The target is the bacterial ribonuclease VapC.

Target sequence: MIVVDTSVWIDVLNGTPAPQAQRCVELIRSGEPVALTDVILTEVLQGLRSDREAALVERHLRAFPILRLQDLDDFVLSARLYRAARRAGVTIRKTLDCLIAAPCVRTGAPLLHADEDFDRLASCTPLRIWTG

Starting binder sequence: GMADVLDRLEALLDDPDATAAEFEATLREGLDIKRRSNVPGSEQPFLLFSAHALSRRSPDHAAVYKRNARGFAQ

In silico complex, binder last:
């Protein structure tokens, strides 16, 4: 199972020929288990301009497995990831990044992303980055 | 054109009685249009997304997706 982050989904949806978006399309086409998280779903949908577009995109994203923040334990884990990064001198600019990382760490699922902040987070936490 | 194919795939998603044969006929039409267009970067992500969503409906729909998967490659 490979979790695909918000910016990669946005590039796929826009048809942007970014390398990580092309990798995501290839994974989906080949039948590899592509997933997202509940927070990623929110981030993708909140950026859409109309209710009709949001409903269409929601329908299609719901066809992939969605890892959920599970019980309070995943919220506590997210806070632990944030504190581990702070202790390592890594600045986490978006609180949601740790909420995205927590289900990935819990399940061992690697993250496909296009955001250096996740590389920095992975350098000081058990977060795995998908590289191919 | 492709807009019509995409609308018809969405209609199949809305119709619980739609068959795998209807899915395959519509999907192949879209893949044929994609093949003939030969325009790099003009990928229709919703062709892939709609096909993936329909593939989850039944084993017959999954088989349609699998045997047509090469059509999404460039």
């Amino acid at each position: 199972m490979i979790v695909v982050d918000t910016s990669v989904w946005i590039d796929v949806l826009n048809g942007t020929p970014a390398p990580q978006a092309q990798r995501c399309v290839e994974l989906i086409r080949s039948g590899e288990p592509v997933a997202l998280t509940d927070v990623i779903l929110t981030e993708v949908l909140q950026g859409l301009r109309s209710d009709r577009e949001a409903a269409l995109v929601e329908r299609h994203l719901r066809a992939f497995p969605i890892l959920r923040l599970q019980d309070l334990d995943d919220f506590v884990l997210s806070a632990r990831l944030y504190r581990a990064a702070r202790r390592a001198g890594v600045t986490i600019r978006k609180t949601l990044d740790c909420l995205i990382a927590a289900p990935c760490v819990r399940t061992g699922a690697p993250l496909l992303h296009a955001d250096e902040d996740f590389d920095r987070l992975a350098s000081c936490t058990p977060l795995r980055i998908w590289t191919g | 054109g492709m807009a019509d194919v995409l609308d018809r795939l969405e209609a199949l998603l809305d119709d619980p009685d739609a068959t795998a044969a209807e899915f395959e006929a519509t999907l192949r039409e879209g893949l044929d249009i994609k093949r003939r267009s030969n325009v790099p970067g003009s990928e229709q992500p919703f062709l892939l997304f709609s096909a993936h969503a329909l593939s989850r409906r039944s084993p017959d729909h999954a088989a349609v997706y699998k045997r047509n998967a090469r059509g999404f490659a460039q």

All structures and outcomes described here are computed predictions, and none has been tested by experiment.

The first mutant carries Y65W, in helix 4 of the binder, where the tyrosine forms a hydrogen bond to the backbone of target I28. Compared with the starting design, its parent, the modelled interface deteriorates sharply. The tryptophan lies against target I28 and R29 but does not make the hydrogen bond. Added nonpolar contact is apparently a poor substitute for a well-placed hydroxyl group, and Y65 stays.

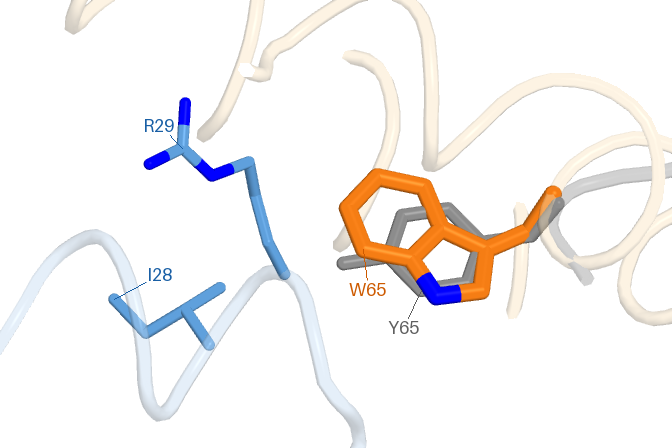
Y65W beside target I28 and R29, with the old side chain in gray, the new one in orange and target residues in blue. Throughout, dashed lines are the polar contacts of just the one model drawn; the text goes by what most predictions agree on, which may be fewer bonds.

L13E changes a helix 1 leucine that rests against target R59. The replacement is predicted to be harmful. Although the glutamate forms a salt bridge with R59, nearby binder E10 loses its contact with target L56 and its hydrogen bond to target H60. The new charge pair may cost more in neighboring interactions than it contributes.

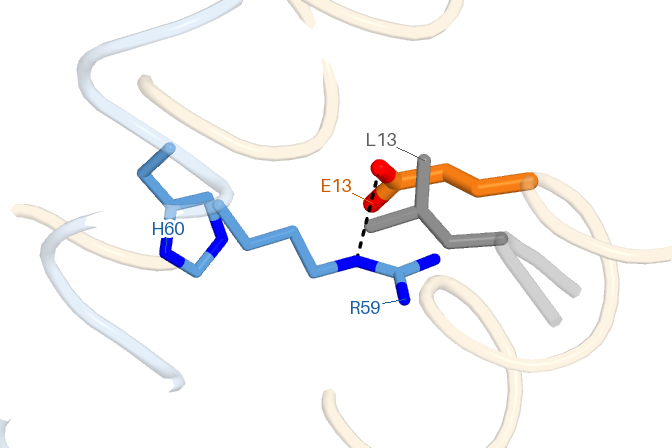
L13E with target R59 and H60.

In helix 3, F49L replaces a phenylalanine that touches target W9, V12, L13, H60 and F64. The modelled interface improves, and this mutant becomes the parent. The leucine reaches only H60 and F64, but binder S50 gains a hydrogen bond to target H60, and binder P45 meets target G15. A smaller side chain may let the helix settle more comfortably, even though binder F46 loses touch with target V57.

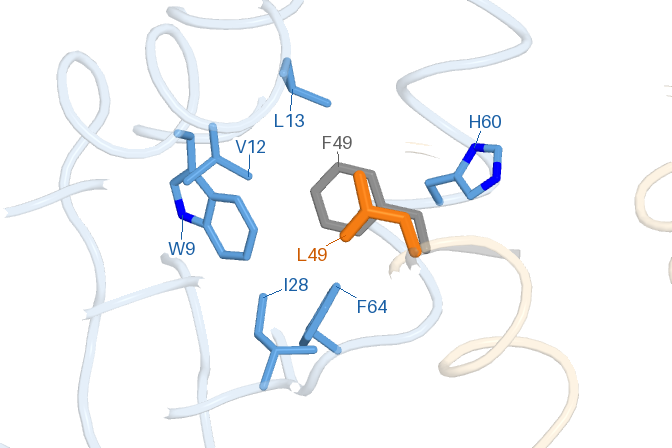
F49L among target W9, V12, L13, I28, H60 and F64.

L48V+L49F shortens binder L48, which contacts target V25, I28 and R29, and restores phenylalanine in place of the leucine beside target H60 and F64. The calculation strongly disfavors the pair, and the binder can no longer be placed reliably on the target. Because this mutant differs from the starting design only by L48V, suspicion falls on the valine, which has less reach than leucine and is less suited to a helix.

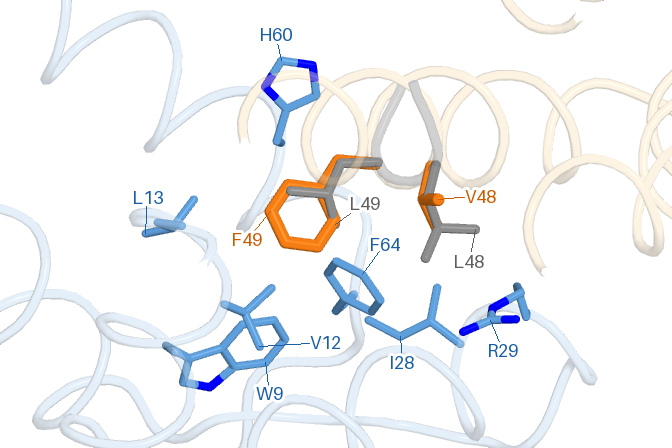
L48V+L49F with target residues including V12, I28, R29, H60 and F64.

S50P removes the helix 3 serine that forms a hydrogen bond with target H60. This replacement is predicted to be damaging. The proline still touches H60, but without the bond, while binder F46 loses target L13 and H60 and binder P45 loses target G15. Proline lacks a backbone amide hydrogen and probably distorts the helix that holds these neighbors in place.

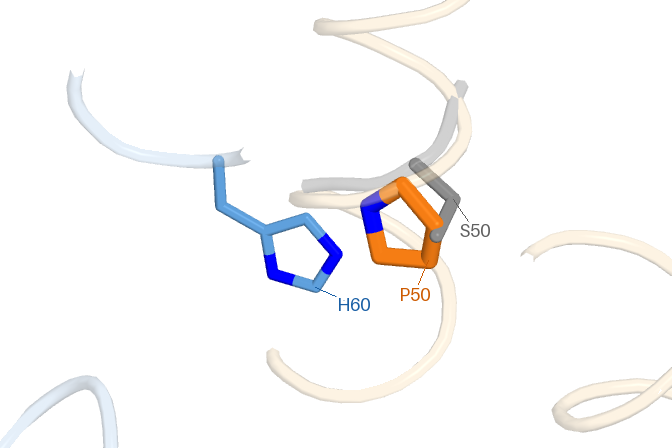
S50P next to target H60.

L13F+S50D alters the same serine together with the binder leucine that lies against target R59. The modelled interface deteriorates. Both new residues keep the old roles, phenylalanine against R59 and aspartate bonded to target H60, although binder P45 parts from target G15. These small differences do not clearly explain the result or show which replacement is responsible.

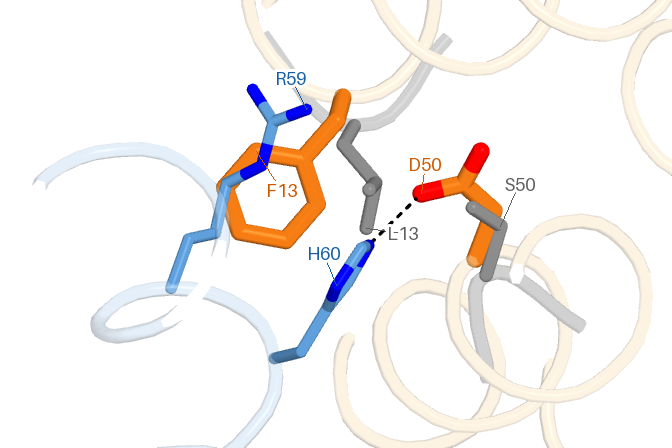
L13F+S50D with target R59 and H60.

S42K+A53T enlarges two small residues of helix 3, which only graze target N14 and A63, respectively. The pair is predicted to be advantageous and joins F49L in the parent. The lysine lies along N14 and forms a salt bridge with target E53. The threonine sits against A63 and takes over from binder S50 as a hydrogen-bond partner of target H60, while binder F46 regains target V57. Both new side chains seem to make better use of nearby polar groups, but their contributions cannot be separated.

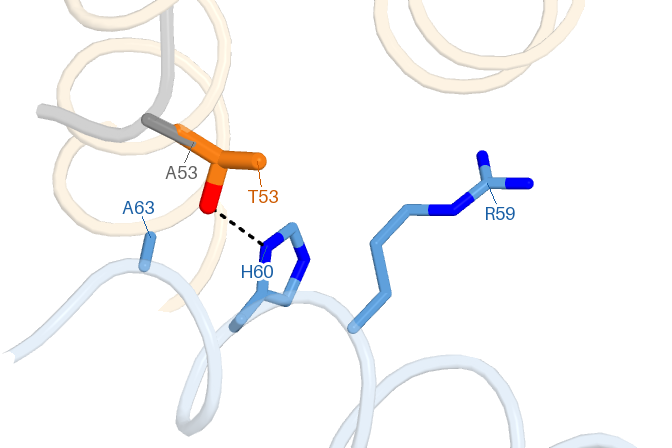
A53T with target R59, H60 and A63.

P45V replaces a proline early in helix 3 that, in the current parent, touches target V12. The calculation favors this mutant, so it becomes the parent. The valine touches the same residue, and contacts alone do not explain the gain. One possibility is that it keeps the nonpolar contact while freeing the backbone from the constraint of the proline ring.

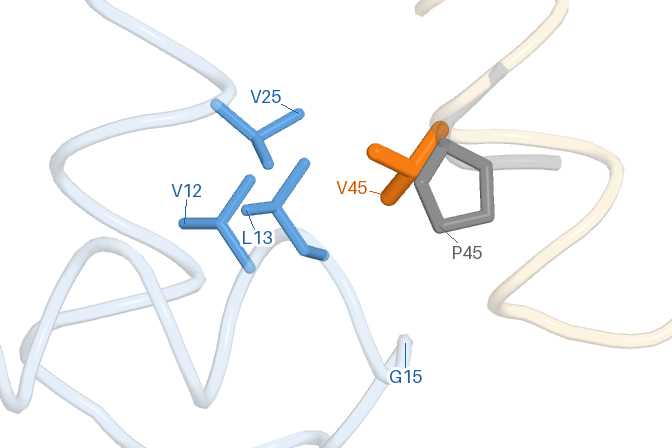
P45V with target V12, L13, G15 and V25.

F46Y+H52A changes two ring-bearing residues of helix 3. Binder F46 contacts target L13, L56, V57 and H60, and binder H52 contacts target I28, A63 and F64. Together the replacements are predicted to be harmful. The tyrosine gains a hydrogen bond to target E53 but loses target L13, and the alanine merely brushes I28. Either a hydroxyl group in a largely nonpolar site or the gap left by the histidine could account for the decline.

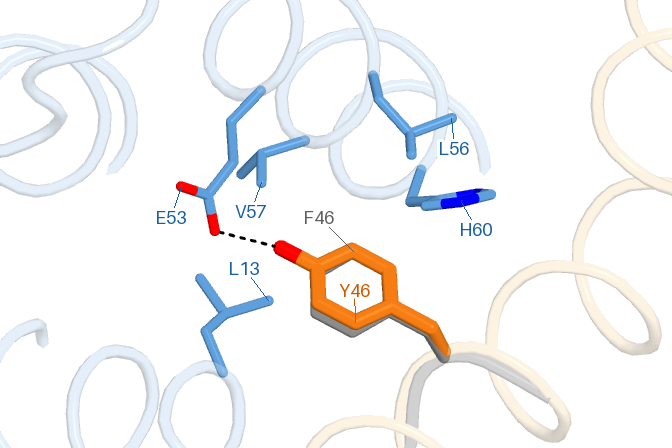
F46Y among target L13, E53, L56, V57 and H60.

In D32E+T53Q, the helix 2 aspartate being replaced has no lasting contact with the target, whereas the threonine bonds to target H60 and touches target A63. The mutant is disfavored by the calculation. The glutamine preserves both interactions and also reaches target R59, so the contacts offer no obvious cause. Ordering a longer, more flexible side chain may carry a cost, though an effect of D32E cannot be excluded.

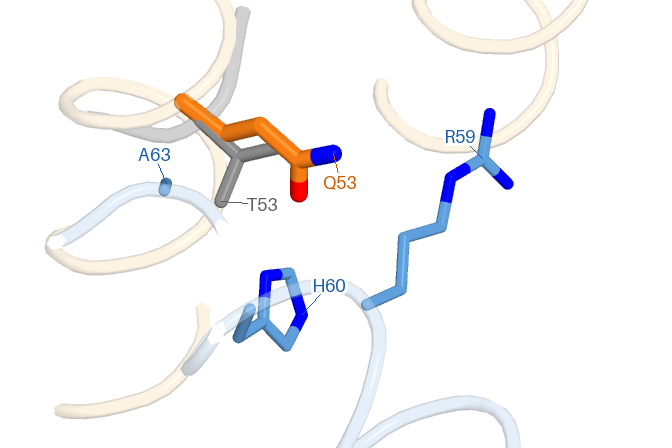
T53Q with target R59, H60 and A63.

L48F+H52Y puts larger rings on adjacent turns of helix 3, where the leucine meets target V25, I28 and R29 and the histidine meets target I28, A63 and F64. The combination is predicted to be damaging. The tyrosine keeps the histidine's partners, but the phenylalanine loses V25. Elsewhere, binder L49 loses target F64, binder F72 loses target R29, and the hydrogen bond from binder Y65 disappears. The extra bulk plausibly pushes neighboring side chains away from the target.

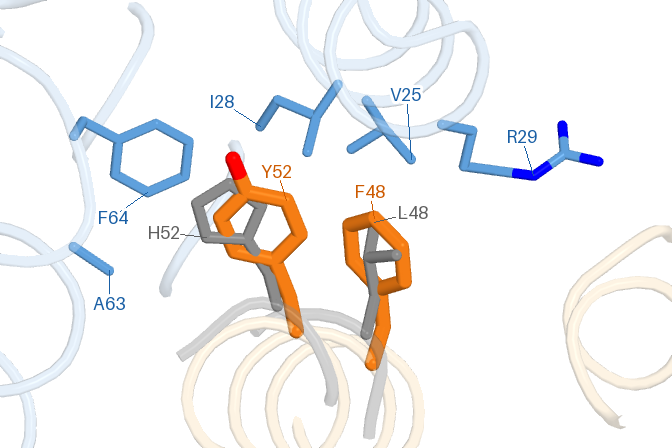
L48F+H52Y with target V25, I28, R29, A63 and F64.

D14Y+A73D replaces a helix 1 aspartate that forms a salt bridge with target R59 and a helix 4 alanine that touches target R29. The pair is predicted to be tolerated, with no clear gain, so the parent is retained. The tyrosine lies against R59, and the new aspartate pairs with R29. One salt bridge may compensate for the other, or neither may matter much.

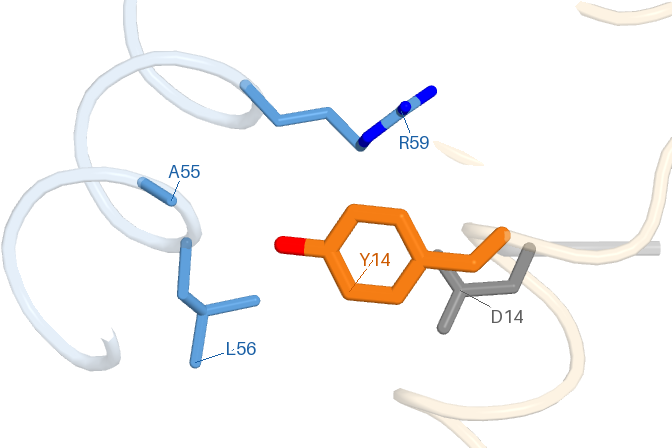
D14Y with target A55, L56 and R59.

S50Q+H52I changes a binder serine that now only skims target H60, along with the histidine set against target I28, A63 and F64. Here the modelled interface deteriorates severely. The glutamine rests against H60, but the isoleucine hardly reaches the histidine's partners. Binder T53 also loses target A63, binder A73 loses target R29, and binder Y65 no longer bonds to the target backbone. A branched side chain may fit poorly where a flat ring lay, although the glutamine could share the blame.

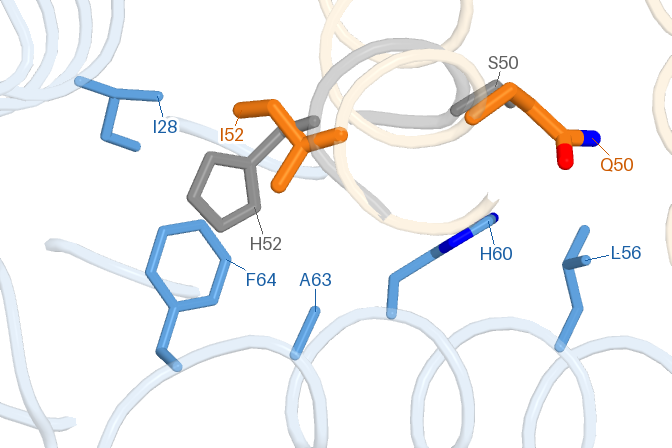
S50Q+H52I with target I28, L56, H60, A63 and F64.

V45I+L49N alters the helix 3 residues that contact target V12 and target H60 and F64, respectively. This mutant is predicted to be highly damaging, and no dependable bound arrangement emerges. A likely reason is that the polar asparagine cannot replace leucine against the ring of F64, but the larger isoleucine is not tested separately.

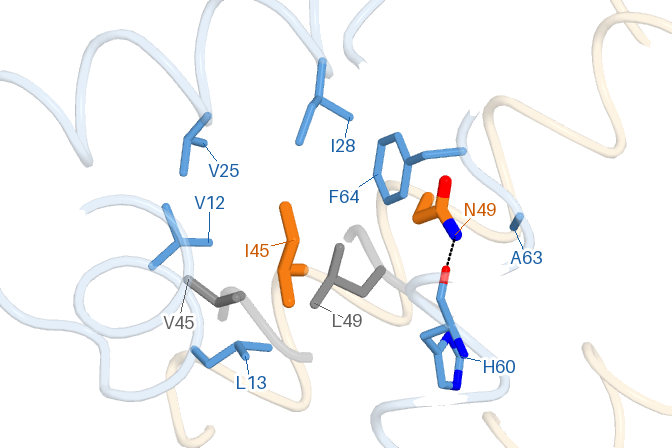
V45I+L49N with target residues including V12, L13, H60 and F64.

R36N replaces a helix 2 arginine that makes no persistent contact with the target. The change is predicted to be harmless but brings no clear benefit, and it is not carried forward. The asparagine also stays clear of the target, which probably explains why losing the charge matters so little.

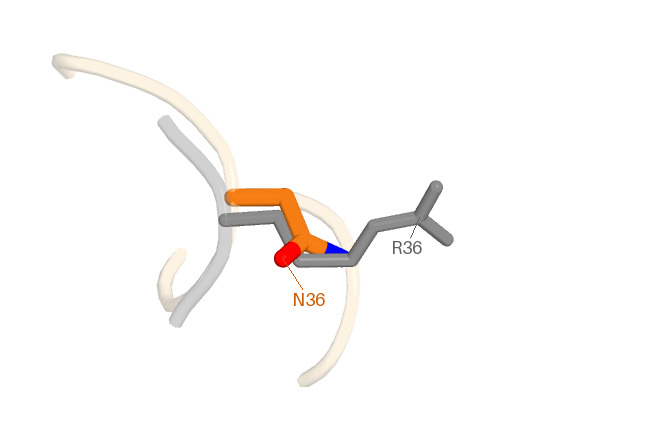
R36N, with no target residue near enough to be drawn.

D7G+D14S removes two helix 1 aspartates, which form salt bridges with target R52 and R59, respectively. The modelled interface is about as good as before, and the parent stands. The glycine has no stable partner, while the serine forms a hydrogen bond to R59. These salt bridges seem to contribute little, as is common for charge pairs that must compete with water.

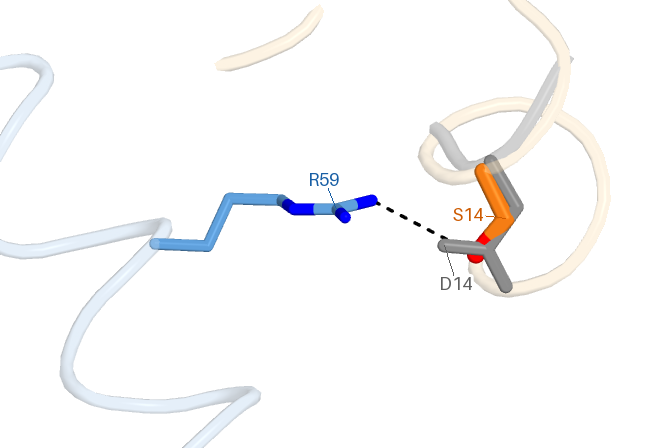
D14S beside target R59.

The best design overall carries S42K+P45V+F49L+A53T, and the calculation favors it by a wide margin over the starting design.

Final binder sequence: GMADVLDRLEALLDDPDATAAEFEATLREGLDIKRRSNVPGKEQVFLLLSAHTLSRRSPDHAAVYKRNARGFAQ

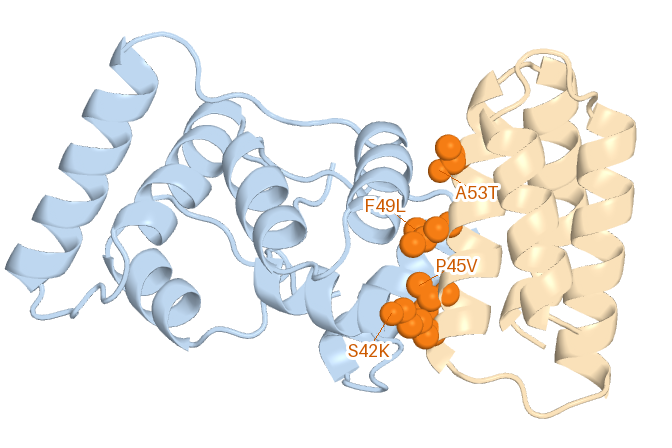
The whole final complex, with the target in pale blue, the binder in pale orange and the side chains that differ from the start as orange spheres.

Against this surface of VapC, the predictions favor a binder whose helix 3 carries the interface with closely fitted, mostly nonpolar side chains. On the binder, this means valine at 45 against target V12, phenylalanine at 46 against target L13, L56, V57 and H60, and leucine at 48 against target V25, I28 and R29. At 49, leucine is preferred to phenylalanine beside target H60 and F64, despite touching less of the target. Histidine at 52 covers target I28, A63 and F64, and every mutant that replaces it fares worse, though each also carries a second replacement.

Around this core, the favored design places polar groups where they meet a partner. Binder Y65 and R56 form hydrogen bonds to the backbone of target I28 and A63, respectively. Binder K42 and T53, favored as a pair, reach target E53 and H60. Binder positions 7, 14, 36 and 73 appear more permissive.

The predictions argue against tryptophan at binder position 65, glutamate at 13 and proline at 45 or 50. With less certainty, because the evidence comes from paired replacements, they also discourage shrinking or enlarging L48 and adding polarity at 46 or 49. An added contact is not enough to make a replacement favorable, and each should be judged by what happens to its neighbors as well.